Reading a nanobody interface on 5-formyltetrahydrofolate cyclo-ligase

A phenylalanine on one of the target's loops marks this site, which also takes in neighbouring loops and a helix rich in charged side chains. The target is 5-formyltetrahydrofolate cyclo-ligase from Alphaproteobacteria, and the binder is a 124-residue nanobody. Every structure and binding change here is computed, not measured.

Target sequence: MSDHDIDTEKAAARKAAHARRAEAHARSEPDASRLLASTLAEYRGLPLSGYLAIRSEIDPLPAMSEAAAYGPVGVPVIPGPAQPLKFARWTPETELVKGTFGAMVPADPEYFEPEVVIVPLVAFDARGGRLGYGGGFYDRTLELLRSRRRTIAIGFAYDEQQAGSIPLEPTDQPLDLLVTQSRILRF

Starting nanobody: QVQLVESGGGLVQTGDSLRLSCAASGRTARLYVMGWFRQAPGKERELVAAIDLYEDLTYYADFAKGRFTISRDNAKNMLYLRMSSLKPEDTAVYYCAAIEYPVVMFTVAAVEYWGQGTQVTVSS

Predicted complex (target, then binder):
Amino acid sequence: MSDHDIDTEKAAARKAAHARRAEAHARSEPDASRLLASTLAEYRGLPLSGYLAIRSEIDPLPAMSEAAAYGPVGVPVIPGPAQPLKFARWTPETELVKGTFGAMVPADPEYFEPEVVIVPLVAFDARGGRLGYGGGFYDRTLELLRSRRRTIAIGFAYDEQQAGSIPLEPTDQPLDLLVTQSRILRF
Amino acid sequence: QVQLVESGGGLVQTGDSLRLSCAASGRTARLYVMGWFRQAPGKERELVAAIDLYEDLTYYADFAKGRFTISRDNAKNMLYLRMSSLKPEDTAVYYCAAIEYPVVMFTVAAVEYWGQGTQVTVSS
Repeated sequence: MSDHDIDTEKAAARKAAHARRAEAHARSEPDASRLLASTLAEYRGLPLSGYLAIRSEIDPLPAMSEAAAYGPVGVPVIPGPAQPLKFARWTPETELVKGTFGAMVPADPEYFEPEVVIVPLVAFDARGGRLGYGGGFYDRTLELLRSRRRTIAIGFAYDEQQAGSIPLEPTDQPLDLLVTQSRILRF
Repeated sequence: QVQLVESGGGLVQTGDSLRLSCAASGRTARLYVMGWFRQAPGKERELVAAIDLYEDLTYYADFAKGRFTISRDNAKNMLYLRMSSLKPEDTAVYYCAAIEYPVVMFTVAAVEYWGQGTQVTVSS
């Protein structure tokens, strides 16, 4: 299968998964992150990164807000193409500015390295395979963080983002857990 | 390995309309966000409009709202910017831009692929 054919398959899979995510997001309940919060209780006090949800991503904010009472929490900042993410300190009181498509980002970032990383994704499968946004940011970031210390990766997604099979690449960094609004999968 | 080629620029009069086109080629299936930036002489490059290719969310800079429309043709890998009610201050080089990942801030620093630019000159 040519590189073009593989890219086309992944783009179709991303488009289908984005559509299912958007539909799930429209129906999402305020407690969609309850299981994430329960899962994060095991890691209280450890430096944590979440994310400020963009587009139709499942929103970890309630779980992040709870975790912030016990230790440092951060959100990702892209320093440039093909670079690992940096993580800006975040609290419920952090000053945010509006991004291009309406999502928020810290106005004055203070960076740190997390030991627990909540990973947004487009699709996942039953083996813990995940389809990201195509930029490779979380894979590069987890590789870097794991080269320095044990780092837990928790995927967070709607149930509807599950796909049948996702091709894996040698550079893919594994998830330790995947959490949805209704399930916790351990790998 | 994405190439972006702009066309449709030129010299027009105040009040005219113009449609810019951007042909994307290469490994385009990964593209996530596309947009238009512009750079007037002596000014920094600034975002004009952008589109999220997966959820079709759009952004327009304040100066573009109500006058410019971003759109795309997925089958042809084309991005368009229709500019109406053009003013002399719209004179700039317009650049097509693209990235393979979602961003919160679609800034010059975030862009992975740039076109060569197409000149738009609006005379009074």

Residues are numbered sequentially along each chain, without an antibody numbering scheme. At the start, the nanobody's CDR1 and CDR2 loops meet the target's helix between Asp7 and Arg21, and several binder side chains gather around that phenylalanine, Phe101. CDR3 reaches target loops near Thr100 and Tyr133. Each variant is compared with the reference, the best design so far.

1. Which better describes I51V+P102D: a stronger binder than the starting design, or a weaker one? A stronger binder, by prediction. In CDR3, Pro102 rests against the target's Ile54 and Tyr133. Aspartate gives up Ile54 but adds a salt bridge to the target's Arg55 and a backbone hydrogen bond with Tyr133. Binder position 51 only grazes the target's Phe101 either way, so the aspartate is the likelier cause, though it is not tested alone. Both substitutions enter the reference.

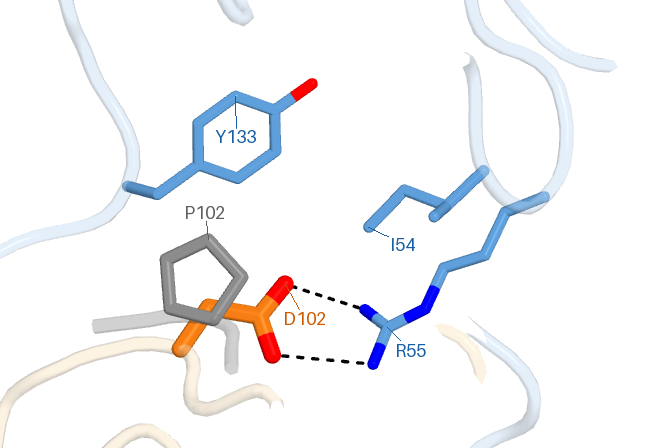
P102D beside the target's Ile54, Arg55 and Tyr133, with the old side chain gray, the new one orange and target residues blue. In every panel, a dashed line is a polar contact in that particular model; the text goes by what most predictions agree on, which may be fewer bonds.

2. Rank Y101H+D102N against the reference: which binds more strongly? The reference is predicted to. Binder Asn102 keeps the backbone bond to the target's Tyr133, but offers the target's Arg55 only a neutral hydrogen bond in place of a salt bridge. Next door, histidine still meets the target's Phe137 but trades the tyrosine's contact with Pro81 for Gly135. The lost charge, the smaller ring or both could be responsible.

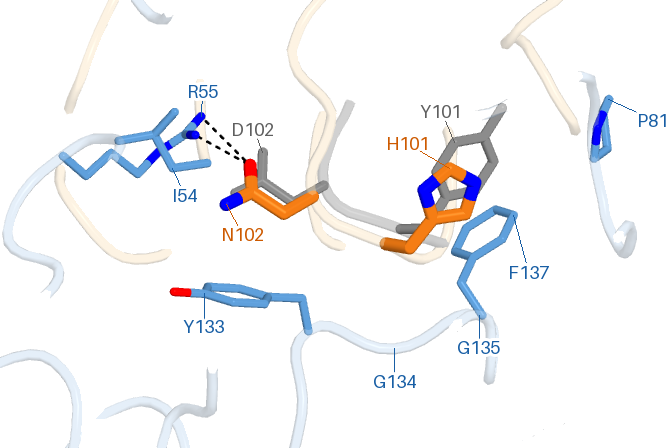
Y101H+D102N with the target's Arg55, Pro81, Tyr133 and Phe137.

3. If Y54L were made, would you call the result a stronger or weaker binder? Much weaker, in the model. Tyr54 of CDR2 lies along the target helix, touching Ala11, Arg14, Lys15 and His18. Leucine reaches only His18, and binder Tyr32 also loses its hold on Arg14 and His18. A broad ring seems to cover this surface in a way that a shorter, branched side chain cannot.

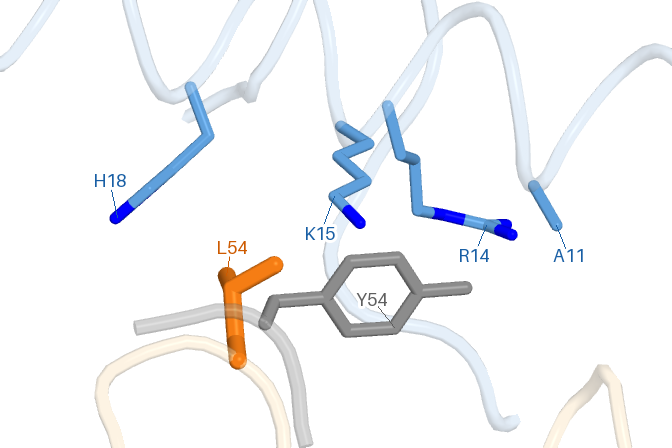
Y54L with the target's Ala11, Arg14, Lys15 and His18.

4. How does Y32S alter the interaction between binder and target? The predicted interaction is greatly diminished. Tyr32 of CDR1 bridges two parts of the target, leaning on Arg14 and Tyr133 while hydrogen bonding to His18. Serine has a hydroxyl too, but apparently lacks the reach, and makes no lasting contact. Binder Ala29 and Tyr54 lose helix contacts as well, suggesting that the ring steadies its neighbours.

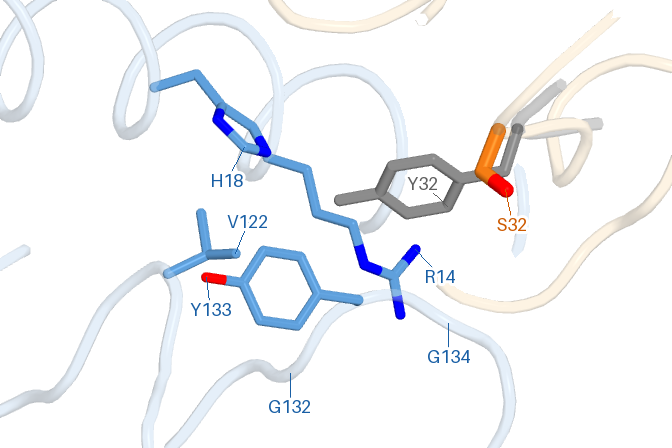
Y32S with the target's Arg14, His18 and Tyr133.

5. Is V33L+Y54L likely to strengthen binding? No, it is predicted to weaken it sharply. Binder position 33 touches the target's Phe101 as either valine or leucine, while Leu54 again keeps only His18 of the tyrosine's helix partners. Y54L is already costly alone, so this variant says little about V33L except that it provides no rescue.

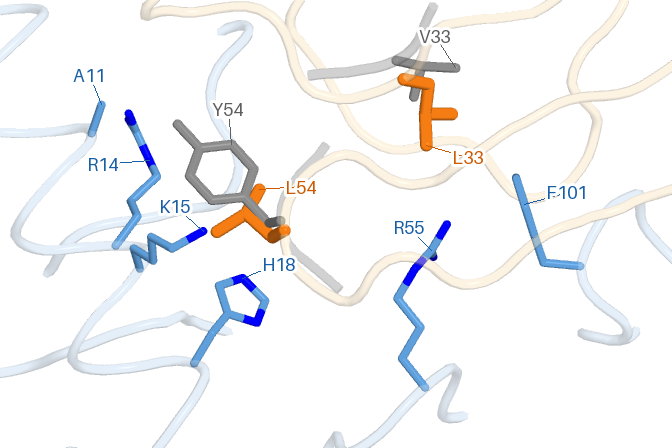
V33L+Y54L with the target's Ala11, Arg14, Lys15, His18 and Phe101.

6. Up, down, or flat: binding after V33P+Y54D? Far down, by prediction. The model cannot place this variant reliably, so there are no new contacts to read. In the reference, binder Val33 meets the target's Phe101 and binder Tyr54 covers the helix. Proline may distort the backbone, and aspartate, although its charge might suit the basic helix, has little surface for packing.

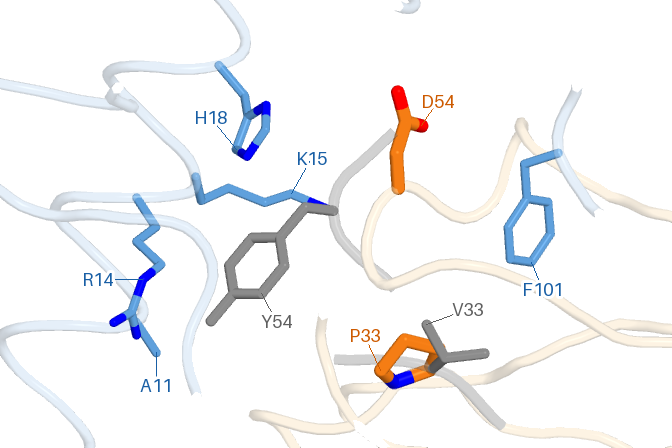
V33P+Y54D laid onto the earlier design's pose, with the target's Ala11, Arg14, Lys15, His18 and Phe101.

7. Is D52S+V104D better described as a stronger binder than the reference, or a weaker one? A far weaker one, as computed, again with no dependable pose. In the reference, Asp52 of CDR2 pairs with the target's Arg55, while Val104 of CDR3 nestles against the target's Ala103 and Val105. Burying a charge among those nonpolar residues could be expensive, but this variant cannot separate that from the lost salt bridge.

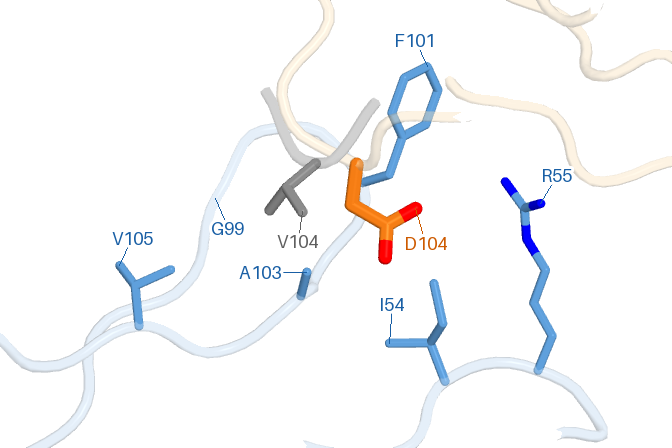
V104D with the target's Ile54, Phe101, Ala103 and Val105.

8. Between R27Y+Y54L and the reference, which binds more strongly? The reference, by a wide predicted margin. The variant removes both the salt bridge from binder Arg27 to the target's Asp7 and the ring at binder position 54, and its placement is too uncertain to interpret. Y54L by itself causes a large drop, so the share due to R27Y remains open.

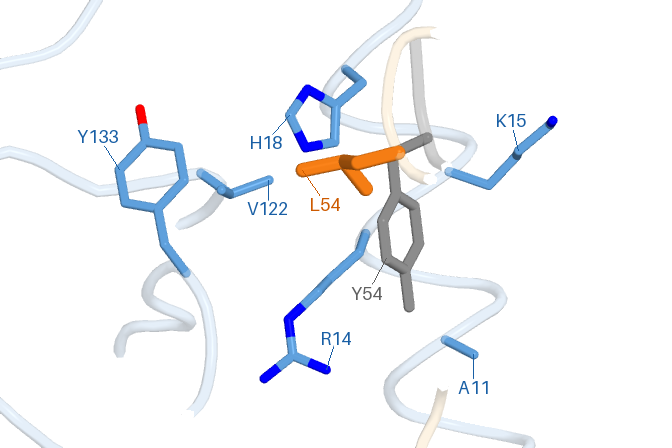
Y54L laid onto the earlier design's pose, with the target's Ala11, Arg14, Lys15 and His18.

9. If R27Y were made alone, would you expect a stronger or weaker binder? Weaker, the model says. In CDR1, tyrosine still touches the target's His4 but cannot replace arginine's salt bridge to Asp7. Binder Ala29, Tyr32 and Tyr54 each lose a helix contact too, so the charge pair probably helps anchor this end of the interface.

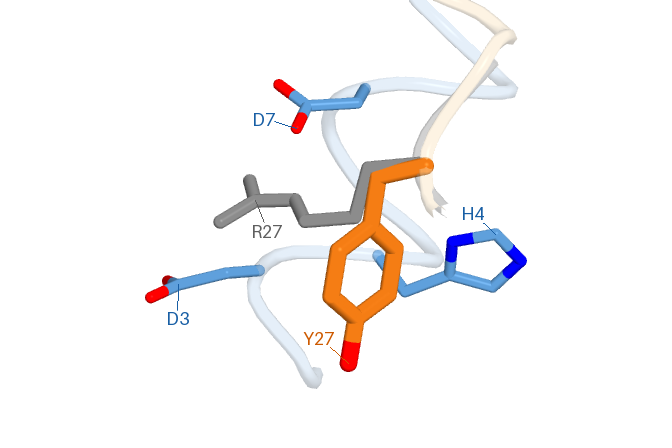
R27Y with the target's Asp3, His4 and Asp7.

10. What does M105I do to the interaction? It leaves the predicted interaction essentially unaltered. Met105 of CDR3 rests on the target's Gly99, whereas isoleucine only brushes Gly99, Thr100 and Val105. Methionine's packing here appears to be worth little, and the reference stays as it is.

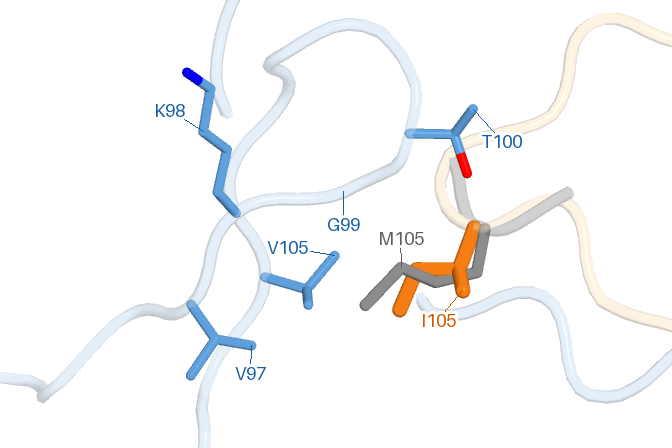
M105I with the target's Lys98, Gly99, Thr100 and Val105.

11. Is V51A+Y54F likely to improve binding? No, the prediction is much weaker binding. Binder Phe54 keeps the target's Arg14, Lys15 and His18 but loses Ala11, and binder position 51 remains marginal to the interface. Such small contact changes do not explain so large a drop. The tyrosine hydroxyl may matter, or alanine may leave CDR2 less well supported from within.

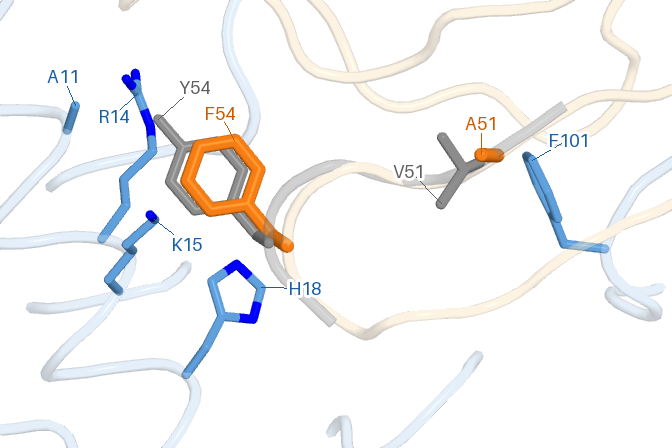
V51A+Y54F with the target's Ala11, Arg14, Lys15, His18 and Phe101.

12. Up, down, or flat: binding after D52A? Flat, in the model. Binder Ala52 still touches the target's Phe101 but has no salt bridge to Arg55. That bridge seems dispensable, perhaps because binder Asp102 already pairs with the same arginine. This casts suspicion on V104D in variant 7, although serine and alanine need not behave alike. The reference keeps Asp52.

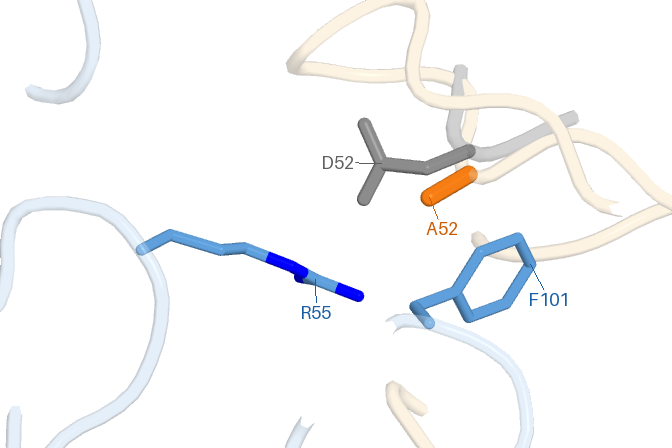
D52A with the target's Arg55 and Phe101.

13. Which better describes L53F+Y59G: stronger than the reference, or weaker? Neither; it is predicted to bind equivalently. In CDR2, position 53 scarcely reaches the target's Lys15 with either side chain. Glycine at 59 gives up most of the tyrosine's contact with the target's Thr100 and Phe101. Unless the two substitutions offset each other, this ring contributes little, and neither is kept.

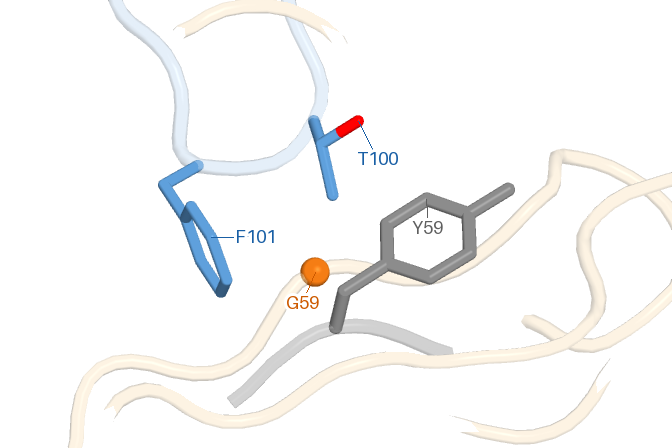
Y59G with the target's Thr100 and Phe101.

14. Rank M105E against the reference: which binds more strongly? The variant appears stronger in the model. Where binder Met105 leans on the target's Gly99, glutamate forms a salt bridge with Lys98, packs against Gly102 and makes a backbone hydrogen bond with Phe101. Elsewhere, binder Asp56 gains a bridge to the target's Lys15, while binder Val33 and Ala50 leave Phe101 and binder Asp52 loses its bridge to Arg55. Since isoleucine makes no difference here, the charge probably drives the gain. M105E joins the reference.

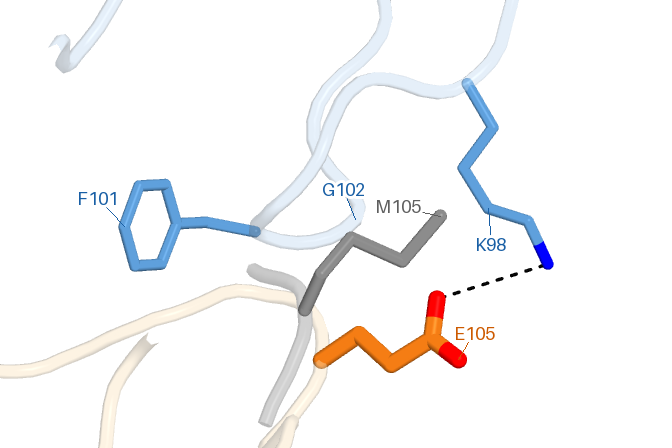
M105E with the target's Lys98, Phe101 and Gly102, the old binder laid onto the new pose.

15. If E100T+A110D were made, would you call the result stronger or weaker? Weaker, by prediction. In CDR3, position 100 only skims the target's Tyr133 to Gly135 before and after. Binder Ala110, however, now sits against the target's Phe101, and aspartate loses that contact, merely grazing Pro81. A charge is plausibly a poor partner for the ring, though an effect of E100T on loop shape cannot be excluded.

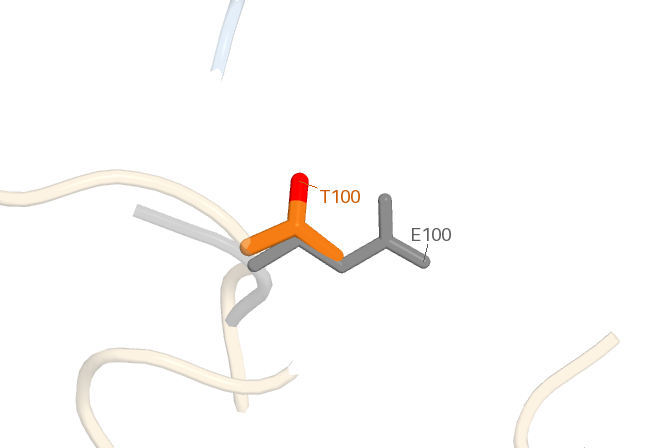
E100T, with no target residue close enough to be drawn.

16. How does Y32Q alter the interaction? It is greatly diminished in the model. Binder Gln32 touches the target's Tyr133 and hydrogen bonds to its backbone, but loses the tyrosine's contacts with Arg14, His18 and Gly134. The pose shifts, and binder Tyr54 and Glu55 give up some helix contacts. As with serine, a polar group seems unable to stand in for the ring.

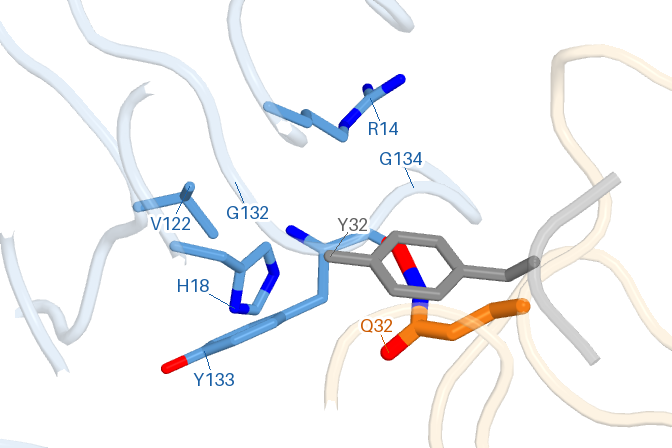
Y32Q with the target's Arg14, His18, Tyr133 and Gly134.

The best design overall is variant 14, carrying I51V+P102D+M105E. It is predicted to bind far better than the start, with moderate confidence in the modelled interface.

Final nanobody: QVQLVESGGGLVQTGDSLRLSCAASGRTARLYVMGWFRQAPGKERELVAAVDLYEDLTYYADFAKGRFTISRDNAKNMLYLRMSSLKPEDTAVYYCAAIEYDVVEFTVAAVEYWGQGTQVTVSS

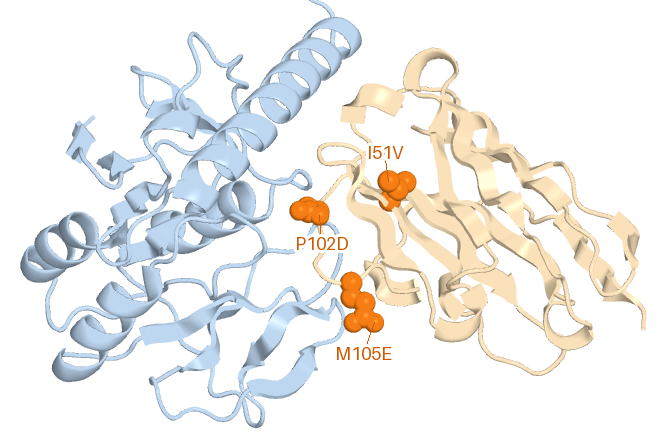
The final complex, target pale blue and binder pale orange, with side chains that differ from the start as orange spheres.

Against this target, the predictions favor two tyrosines on the helix: binder Tyr32 linking the target's Arg14 and His18 to Tyr133, and binder Tyr54 lying across Ala11 to His18. They also favor well-placed opposite charges: binder Arg27 for the target's Asp7, binder Glu105 for Lys98 and, on less direct evidence, binder Asp102 for Arg55. Paired substitutions tentatively support keeping binder Val104 and Ala110 nonpolar beside the target's Phe101 loop and the adjoining strand, and keeping binder Tyr101 against the target's Pro81 and Phe137. Binder positions 52, 53 and 59 look tolerant, at least before M105E. The changes to avoid, by these predictions, are shrinking the tyrosine at 32 or 54, removing the charge at 27 and, probably, putting an acid against the target's nonpolar patches.